Biochemist: The target is an N-acetylmuramoyl-L-alanine amidase from Bacteroidota, with this sequence: MKRVWWIVAALTALAIGGTMTTIKIDNIVASLPKGKGAYKRRTLSSITGIVVHHSAADSGTPTAIANYHISRGWPGIGYHFVISPDGTVNQTNDLESISYHVGYYNTTYVGICLIGHLSKHPPTPLQMDSLRGVIKHVKSTVGKELVVKGHRDLAATECPGNMMDLKKI

The starting binder is this nanobody: EVKLVESGGGLVQPGGSLRLSCAASGSISEFDNVGWYRQTPGKQRDLVADISRDGRTLYGDSVKGRFTISRDNTKNTVYLQMNSLKPEDTAVYYCYGYEFPGQNYWGQGTQVTVSS

This is the structural model for those sequences.
């Protein structure tokens, strides 16, 4: 049986006003700094949800986050996606990685981090567009509906900031 | 390595109370979150209660209003006051510590049995 590889970036359409755009996801997993060891693995079918985080800082990069997590002894960055204030989307782990971002729920949740202090201001409109696109992309890749939660729904934390309105996703 | 040790489990009648304690070998002030999960055979662990370094709390829906989590940093201990206990609360209760961004610590568990 032949399998056809689709090489196209995630085809998440954001069709408003009669035009469609494809969400661009820049997969940087291979280029990010790595620590010792590897994250444990899961099947895509074990994924049941998506959790939204903020970095709680208005600056930063996926590389800076990776270096910080590695300094804590981790295999690498803990999030699966990082969304910059300009809406740039970086994929930072394969979905099959049980990476560290939400404690006990790491085994079943995909982590999306917005760069920003979202207790002090809302996410940018570009970040919200990208967040919706990444959520659609993950649901499509896993092949089922997934719950979308904030970190504070799963642990006692202020993350992802009270100005990140999950209802607008 | 921080060790977490639970105590205070046991057998109690419906409507009764228990207080669980969790002693840490290291400082609980180093955790971003500490709390309690519970597990019945064949099921995954469910959140019971979680308390942050700054005192924010989160409770599981089935225990809200009946259970109270607290911490005493000077005694290096986390408490779970369990009131109005029901047969459905029967489980192994695990103390849990979380150090951001991904370090999890678990106790060995203590059995709570609510017998009608």
């Amino acid at each position: 049986m032949k399998r056809v590889w689709w090489i196209v970036a995630a085809l998440t359409a954001l069709a408003i006003g009669g035009t469609m755009t494809t969400i661009k996801i820049d997969n940087i997993v291979a280029s990010l700094p790595k620590g010792k060891g590897a994250y444990k693995r899961r099947t895509l079918s074990s994924i049941t949800g998506i959790v939204v985080h903020h970095s709680a800082a208005d600056s930063g990069t996926p590389t800076a986050i990776a270096n910080y997590h590695i300094s804590r002894g981790w295999p690498g960055i803990g999030y699966h996606f990082v969304i910059s204030p300009d809406g740039t989307v970086n994929q930072t782990n394969d979905l099959e990685s049980i990476s560290y971002h939400v404690g006990y729920y790491n085994t079943t949740y995909v982590g999306i981090c917005l760069i920003g202090h979202l207790s002090k201001h809302p996410p940018t409109p570009l970040q919200m567009d990208s967040l919706r696109g990444v959520i659609k992309h993950v649901k499509s890749t896993v092949g089922k509906e997934l719950v979308v939660k904030g970190h504070r729904d799963l642990a006692a934390t202020e993350c992802p900031g009270n100005m990140m309105d999950l209802k607008k996703i | 390595e921080v060790k977490l040790v639970e105590s205070g489990g046991g057998l109690v009648q419906p409507g009764g109370s228990l207080r669980l304690s969790c002693a840490a070998s290291g400082s609980i002030s180093e955790f971003d979150n500490v709390g309690w999960y519970r597990q019945t055979p064949g099921k995954q662990r469910d959140l019971v209660a979680d308390i942050s370094r700054d005192g924010r709390t989160l409770y599981g829906d089935s225990v809200k209003g009946r259970f109270t989590i607290s911490r005493d940093n000077t005694k290096n201990t986390v408490y779970l006051q369990m009131n109005s206990l029901k047969p459905e609360d029967t489980a192994v209760y695990y103390c849990y510590g979380y150090e951001f961004p991904g370090q999890n610590y678990w106790g060995q568990g203590t059995q709570v049995t609510v017998s009608s």

Structural biologist: Every structure and binding outcome here is a computational prediction, and none comes from an assay.

Biochemist: Numbering each chain sequentially, what does D50E+G102D do in the binder?

Structural biologist: The pair is computed to be about neutral, so the starting design stays as the template. In CDR2, E50 keeps the aspartate's packing and backbone hydrogen bond with target A156. In CDR3, D102 rests against target Y100, which glycine only grazes. Elsewhere, binder N33 loses its hydrogen bond to target A156, and binder R45 lets go of target Y104. The gain and losses may cancel.

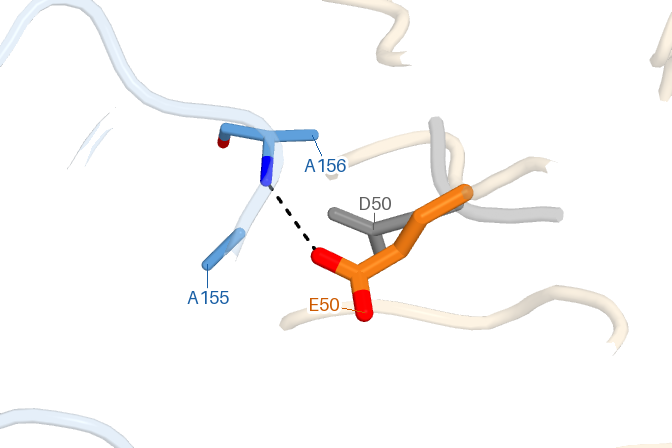
D50E beside target A155 and A156, with the old side chain in gray, the new one in orange and target residues in blue. Only one of the repeated predictions is pictured each time, with dashes for its possible hydrogen bonds; a bond that most other predictions lack is treated as absent in the text.

Biochemist: What about L58N, in CDR2?

Structural biologist: It is expected to hurt badly and is dropped. The leucine lies against target L154, A155 and A156, a nonpolar patch that probably suits a polar amide poorly. The variant has no reliable pose, so its contacts are unknown.

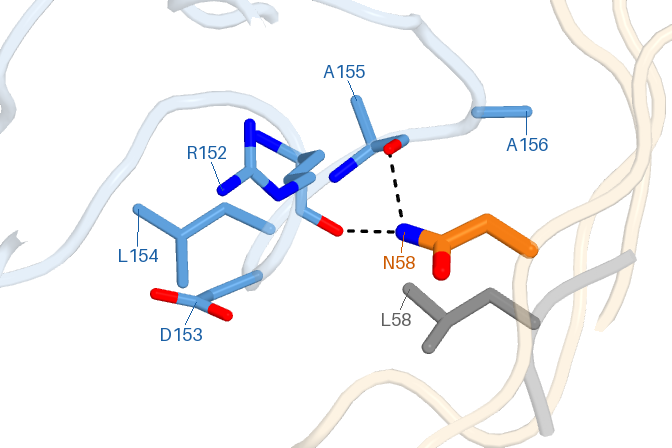
L58N with the target stretch from R152 to A156.

Biochemist: And I51D, in the same loop?

Structural biologist: That is computed to be unfavorable, so isoleucine stays. It only brushes target A156, and the aspartate variant cannot be placed with confidence. Direct contacts explain little here, though a charge might disturb the packing that supports CDR2.

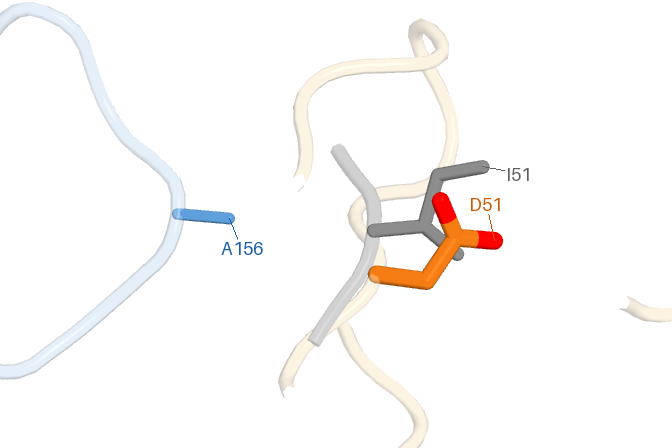
I51D near target A156.

Biochemist: How does E30A+P101F fare?

Structural biologist: It is expected to help and becomes the template. Binder position 30, in CDR1, has no stable target contact either way. In CDR3, proline touches target H69, R72 and W74, whereas phenylalanine keeps only W74. Binder R56 gains packing on target A156, while binder Y96 loses its hydrogen bond to the backbone of target Y104. An aromatic ring may suit the tryptophan, but the two substitutions cannot be judged separately.

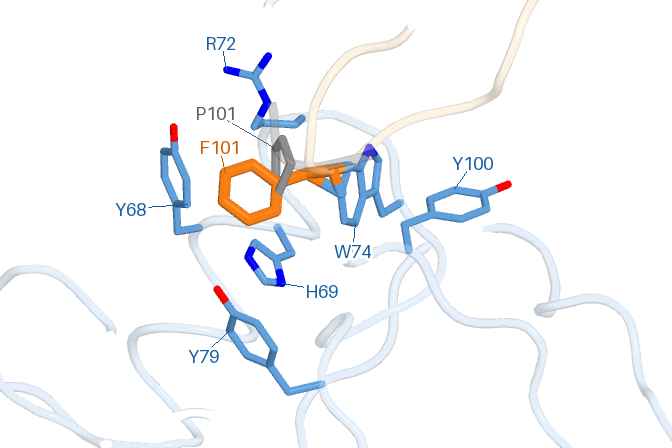
P101F among target Y68, H69, R72, W74, Y79 and Y100.

Biochemist: What if that ring gains a hydroxyl, with F101Y?

Structural biologist: Little change is expected, and the template keeps phenylalanine. The tyrosine leaves target W74 to lie against target H101 and H151, and its backbone hydrogen-bonds to that of target G103. This looks like an exchange of similarly useful contacts.

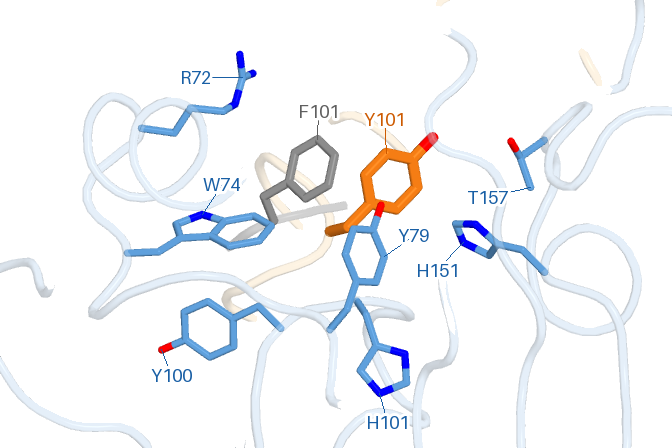
F101Y with nearby target residues, including W74, H101 and H151.

Biochemist: What comes of D32E+S52N?

Structural biologist: This variant is computed to be favorable, and both substitutions carry forward. Neither acid at CDR1 position 32 holds a target contact. In CDR2, N52 keeps the serine's packing on target A156 and adds a hydrogen bond to its backbone. The longer amide plausibly reaches a partner that the hydroxyl misses, although a contribution from E32 cannot be excluded.

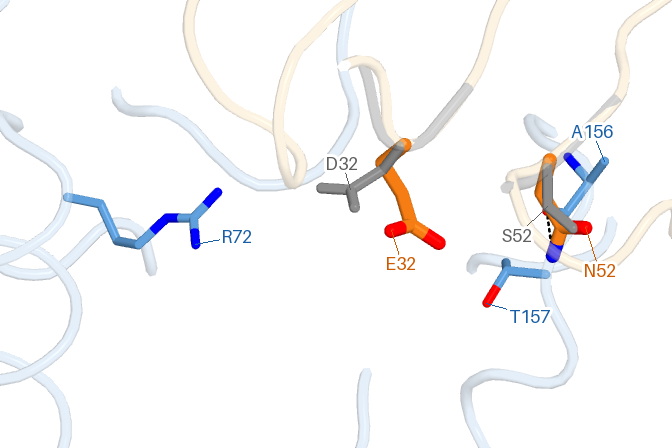
S52N and D32E with target R72, A156 and T157.

Biochemist: How does L58D compare with that template?

Structural biologist: It is computed to be strongly unfavorable, so leucine remains. No trustworthy pose emerges for the variant. Where leucine covers target L154, A155 and A156, a carboxylate would presumably have to shed water with no opposite charge to compensate.

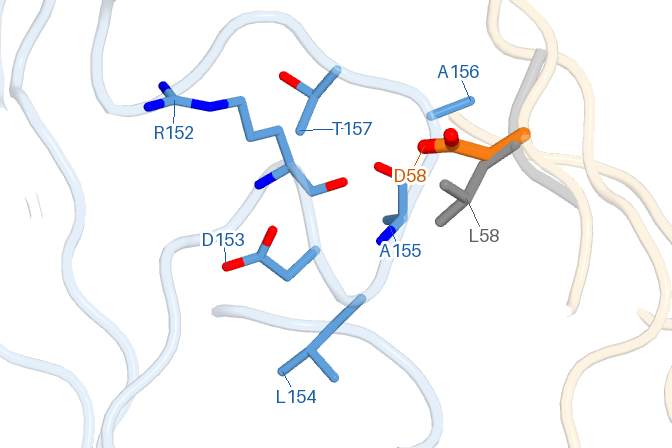
L58D, laid onto the earlier design's pose, beside target R152 through T157.

Biochemist: And F100Y, in CDR3?

Structural biologist: It is computed to be roughly neutral and is not kept. The binder's phenylalanine sits against target Y68, H69 and W74, while tyrosine contacts target Y68 and R72. This surface mixes aromatic and polar groups, which may be why it accepts either ring.

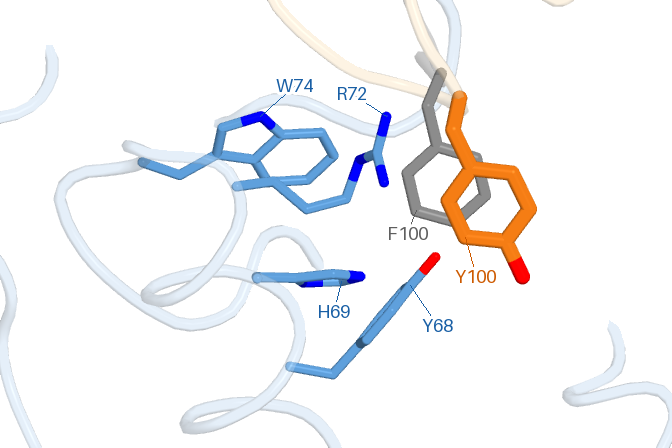
F100Y beside target Y68, H69, R72 and W74.

Biochemist: What does Y96L do?

Structural biologist: It is expected to help, and it joins the template. The tyrosine, early in CDR3, has no lasting target contact by this stage, whereas leucine packs against target Y104. Binder N104 also gains a hydrogen bond to the backbone of target G103, though binder F100 comes away from target Y68 and W74. The smaller nonpolar side chain may let this part of the loop settle against the target.

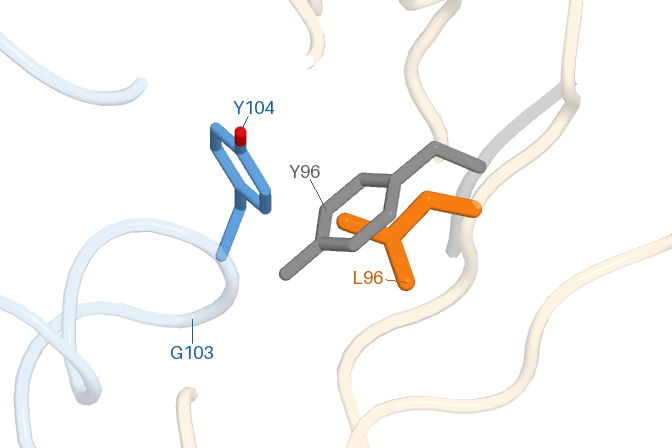
Y96L next to target G103 and Y104.

Biochemist: Back in CDR2, what about R56F?

Structural biologist: That substitution is expected to hurt, so arginine is retained. It lies along target A156, T157 and E158, hydrogen-bonding to the T157 backbone and forming a salt bridge with E158. Phenylalanine keeps only packing on E158. Binder F100 and F101 pick up target W74 and V102 respectively, while binder N104 loses packing on target G103. The likely cost is the charge pairing and hydrogen bond, which a phenyl ring cannot supply.

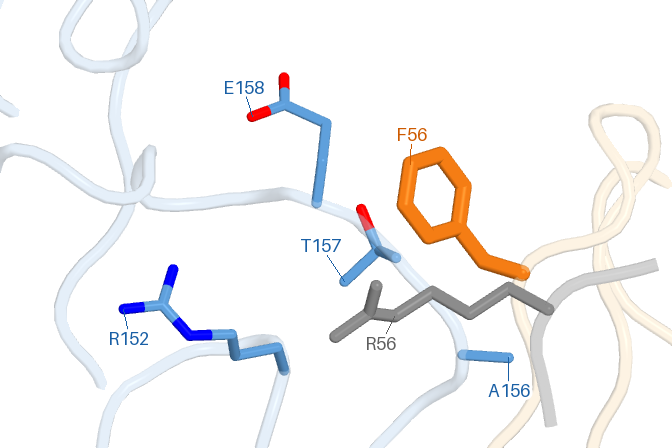
R56F with target R152, A156, T157 and E158.

Biochemist: And nearby, D54E?

Structural biologist: It is computed to be favorable and enters the template. Neither side chain at this CDR2 position makes a persistent contact with the target. The charge is the same and the chain is one methylene longer, but the contacts do not explain the gain.

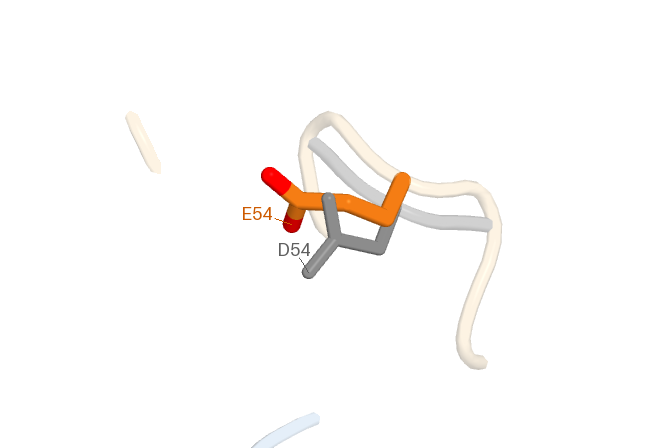
D54E, with no target residue close enough to be drawn.

Biochemist: What happens with L58P?

Structural biologist: Proline is expected to hurt severely and is discarded. The variant's placement is too uncertain to assign contacts. Proline probably cannot reproduce the leucine's reach over target L154, A155 and A156, and it may distort the backbone too. Together with the asparagine and aspartate variants, this suggests that the patch needs a nonpolar side chain of suitable size and shape.

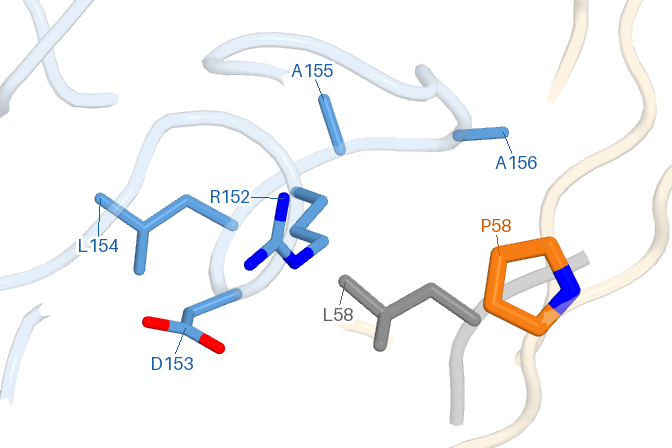
L58P alongside target R152 through A156.

Biochemist: How about N52Q+Y105F?

Structural biologist: The combination is computed to be unfavorable, and the template stands. Q52 still touches target A156 but lacks the asparagine's hydrogen bond to its backbone. In CDR3, binder Y105 only grazes target W74, and F105 has no stable contact. The extra methylene of glutamine may misplace the amide, though Y105F could share the blame.

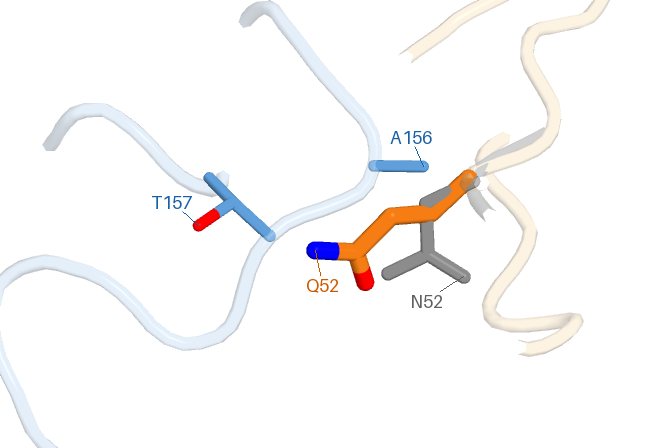
N52Q beside target A156 and T157.

Biochemist: What is the prediction for F100W+G102K?

Structural biologist: Together they are expected to hurt, and neither is kept. In the current template's model, binder F100 lies against target H151, A155 and T157, with a hydrogen bond between its backbone and that of target H101. W100 instead packs against target R72, and its backbone bonds to target W74. K102, like glycine, makes only glancing contacts. Binder F101 gains target W74, but binder N104 loses its hydrogen bond to target G103. Added bulk or the loss of a flexible glycine may reshape CDR3.

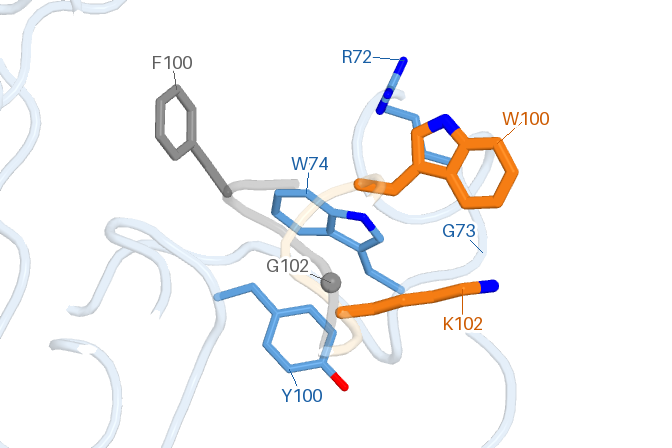
F100W and G102K with target R72, G73, W74 and Y100, the old binder laid onto the new pose.

Biochemist: And N33F+Y105K?

Structural biologist: This variant is computed to be highly unfavorable and is set aside. In CDR1, N33 hydrogen-bonds to the backbone of target A156, and phenylalanine replaces that bond with packing on target A155, A156 and T157. K105 loses the tyrosine's faint touch on target W74. The salt bridge from binder E99 to target R72 also goes, as does packing of binder R45 on target Y104 and binder F101 on target H101. The ring may wedge the interface apart, but its effect is not separated from the lysine's.

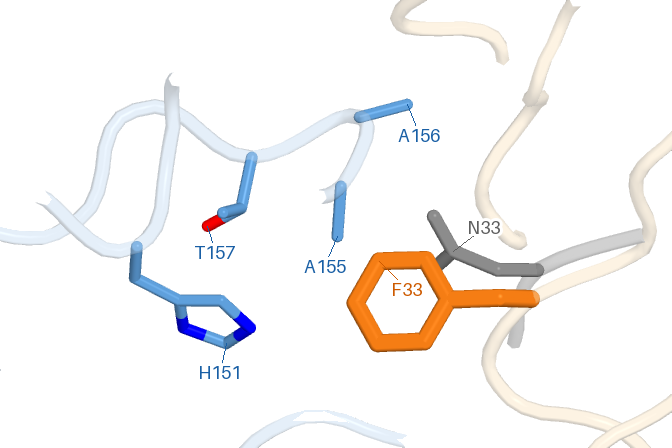
N33F among target H151, A155, A156 and T157.

Biochemist: What does G102F+N104S do in CDR3?

Structural biologist: It is expected to hurt, leaving the template unchanged. F102 merely brushes target Y100, so the ring adds little over glycine. Binder N104 packs against target G103 and hydrogen-bonds to its backbone, while serine does neither, perhaps because it is too short. The variant also loses the binder's E99 salt bridge to target R72, along with packing of binder R45 on target Y104 and binder Q103 on target Y100. Either substitution could cause those wider losses.

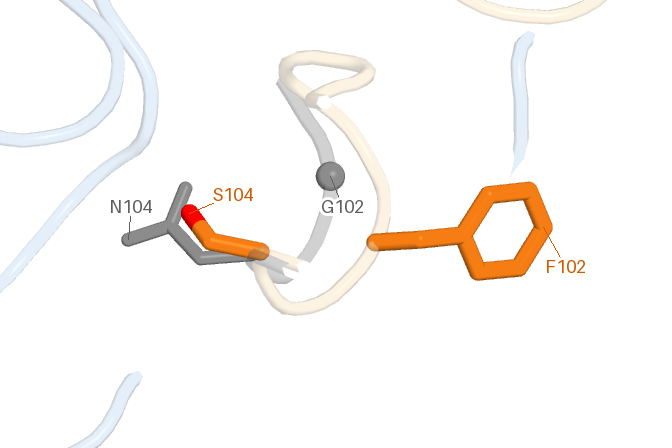
G102F and N104S, the old binder laid onto the new pose, with no target residue near enough to draw.

Biochemist: What about N52D?

Structural biologist: Aspartate is computed to be unfavorable, so asparagine stays. Packing on target A156 survives, but the hydrogen bond to its backbone does not. Binder Q103 also loses target Y100, and binder N104 loses its bond to target G103. Aspartate is similar in size but has no amide to donate a hydrogen bond, so the site appears to prefer a well-placed neutral donor.

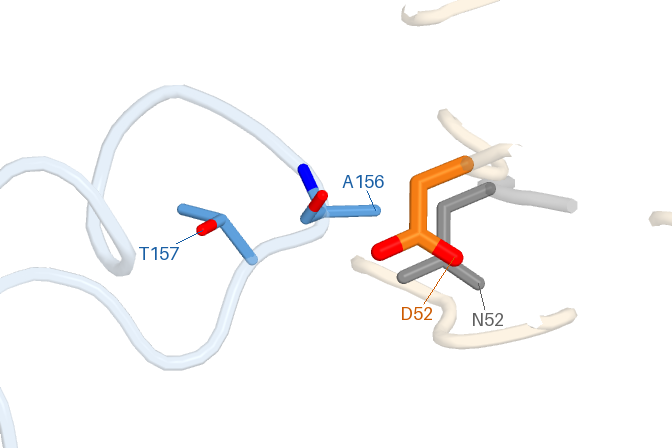
N52D next to target A156 and T157.

Biochemist: How does F100M+Q103P fare?

Structural biologist: The pair is computed to be favorable and becomes the template. M100 settles against target Y68, R72 and W74, replacing the phenylalanine's contacts with target H101, H151, A155 and T157. P103 keeps the glutamine's contact with target Y100 but gives up W74. Binder F101 gains packing on target W74 and Y100, and its backbone hydrogen-bonds to target N106. Flexible methionine and rigid proline may together seat CDR3 better among these aromatics, but neither can be credited alone.

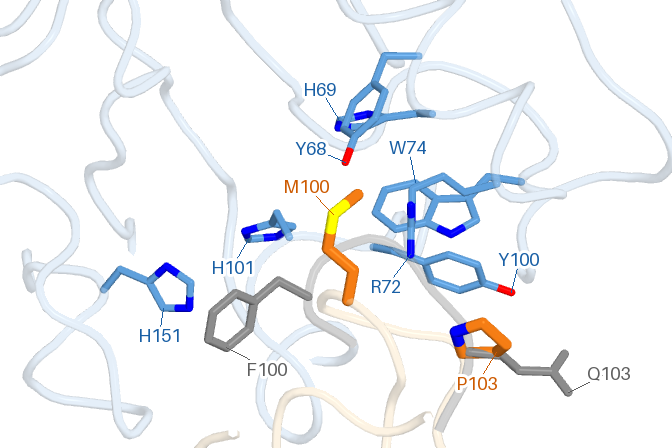
F100M and Q103P with target Y68, H69, R72, W74, Y100, H101 and H151.

Biochemist: Which design is best overall?

Structural biologist: The one carrying E30A+D32E+S52N+D54E+Y96L+F100M+P101F+Q103P. It is computed to be far more favorable than the starting design, and its interface is predicted with confidence. Its sequence is: EVKLVESGGGLVQPGGSLRLSCAASGSISAFENVGWYRQTPGKQRDLVADINREGRTLYGDSVKGRFTISRDNTKNTVYLQMNSLKPEDTAVYYCLGYEMFGPNYWGQGTQVTVSS

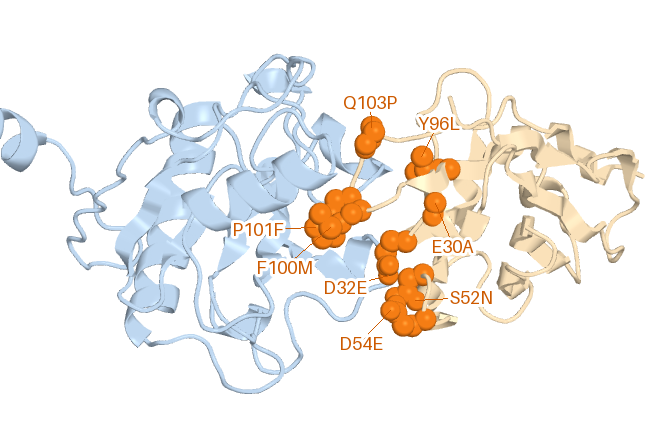
The whole final complex, with the target in pale blue, the binder in pale orange and side chains that differ from the start as orange spheres.

Biochemist: So what does this target want from a binder?

Structural biologist: Along target L154 to E158, the predictions favor nonpolar cover beside precise hydrogen bonding. Binder L58 supplies the cover, while binder N33, D50 and N52 bond to the backbone of target A156. Binder R56 offers a long, positive side chain beside target T157 and E158.

Around target G103 and Y104, they favor leucine at binder position 96, alongside binder Y37, R45, Y98 and W106, with binder N104 providing an amide for the G103 backbone. Further over, binder E99 pairs with target R72, and binder M100, F101 and P103 spread nonpolar surface across the target's aromatic residues, including W74 and Y100. Tyrosine in place of phenylalanine at binder position 100 or 101 brings no predicted gain.

Above all, the predictions argue against replacing binder L58 with asparagine, aspartate or proline. They also disfavor aspartate at binder position 51 or 52 and phenylalanine at 56. Less certainly, because these come from paired substitutions, they warn against a bulky ring at 33, glutamine at 52, tryptophan at 100, large side chains at 102 and serine at 104.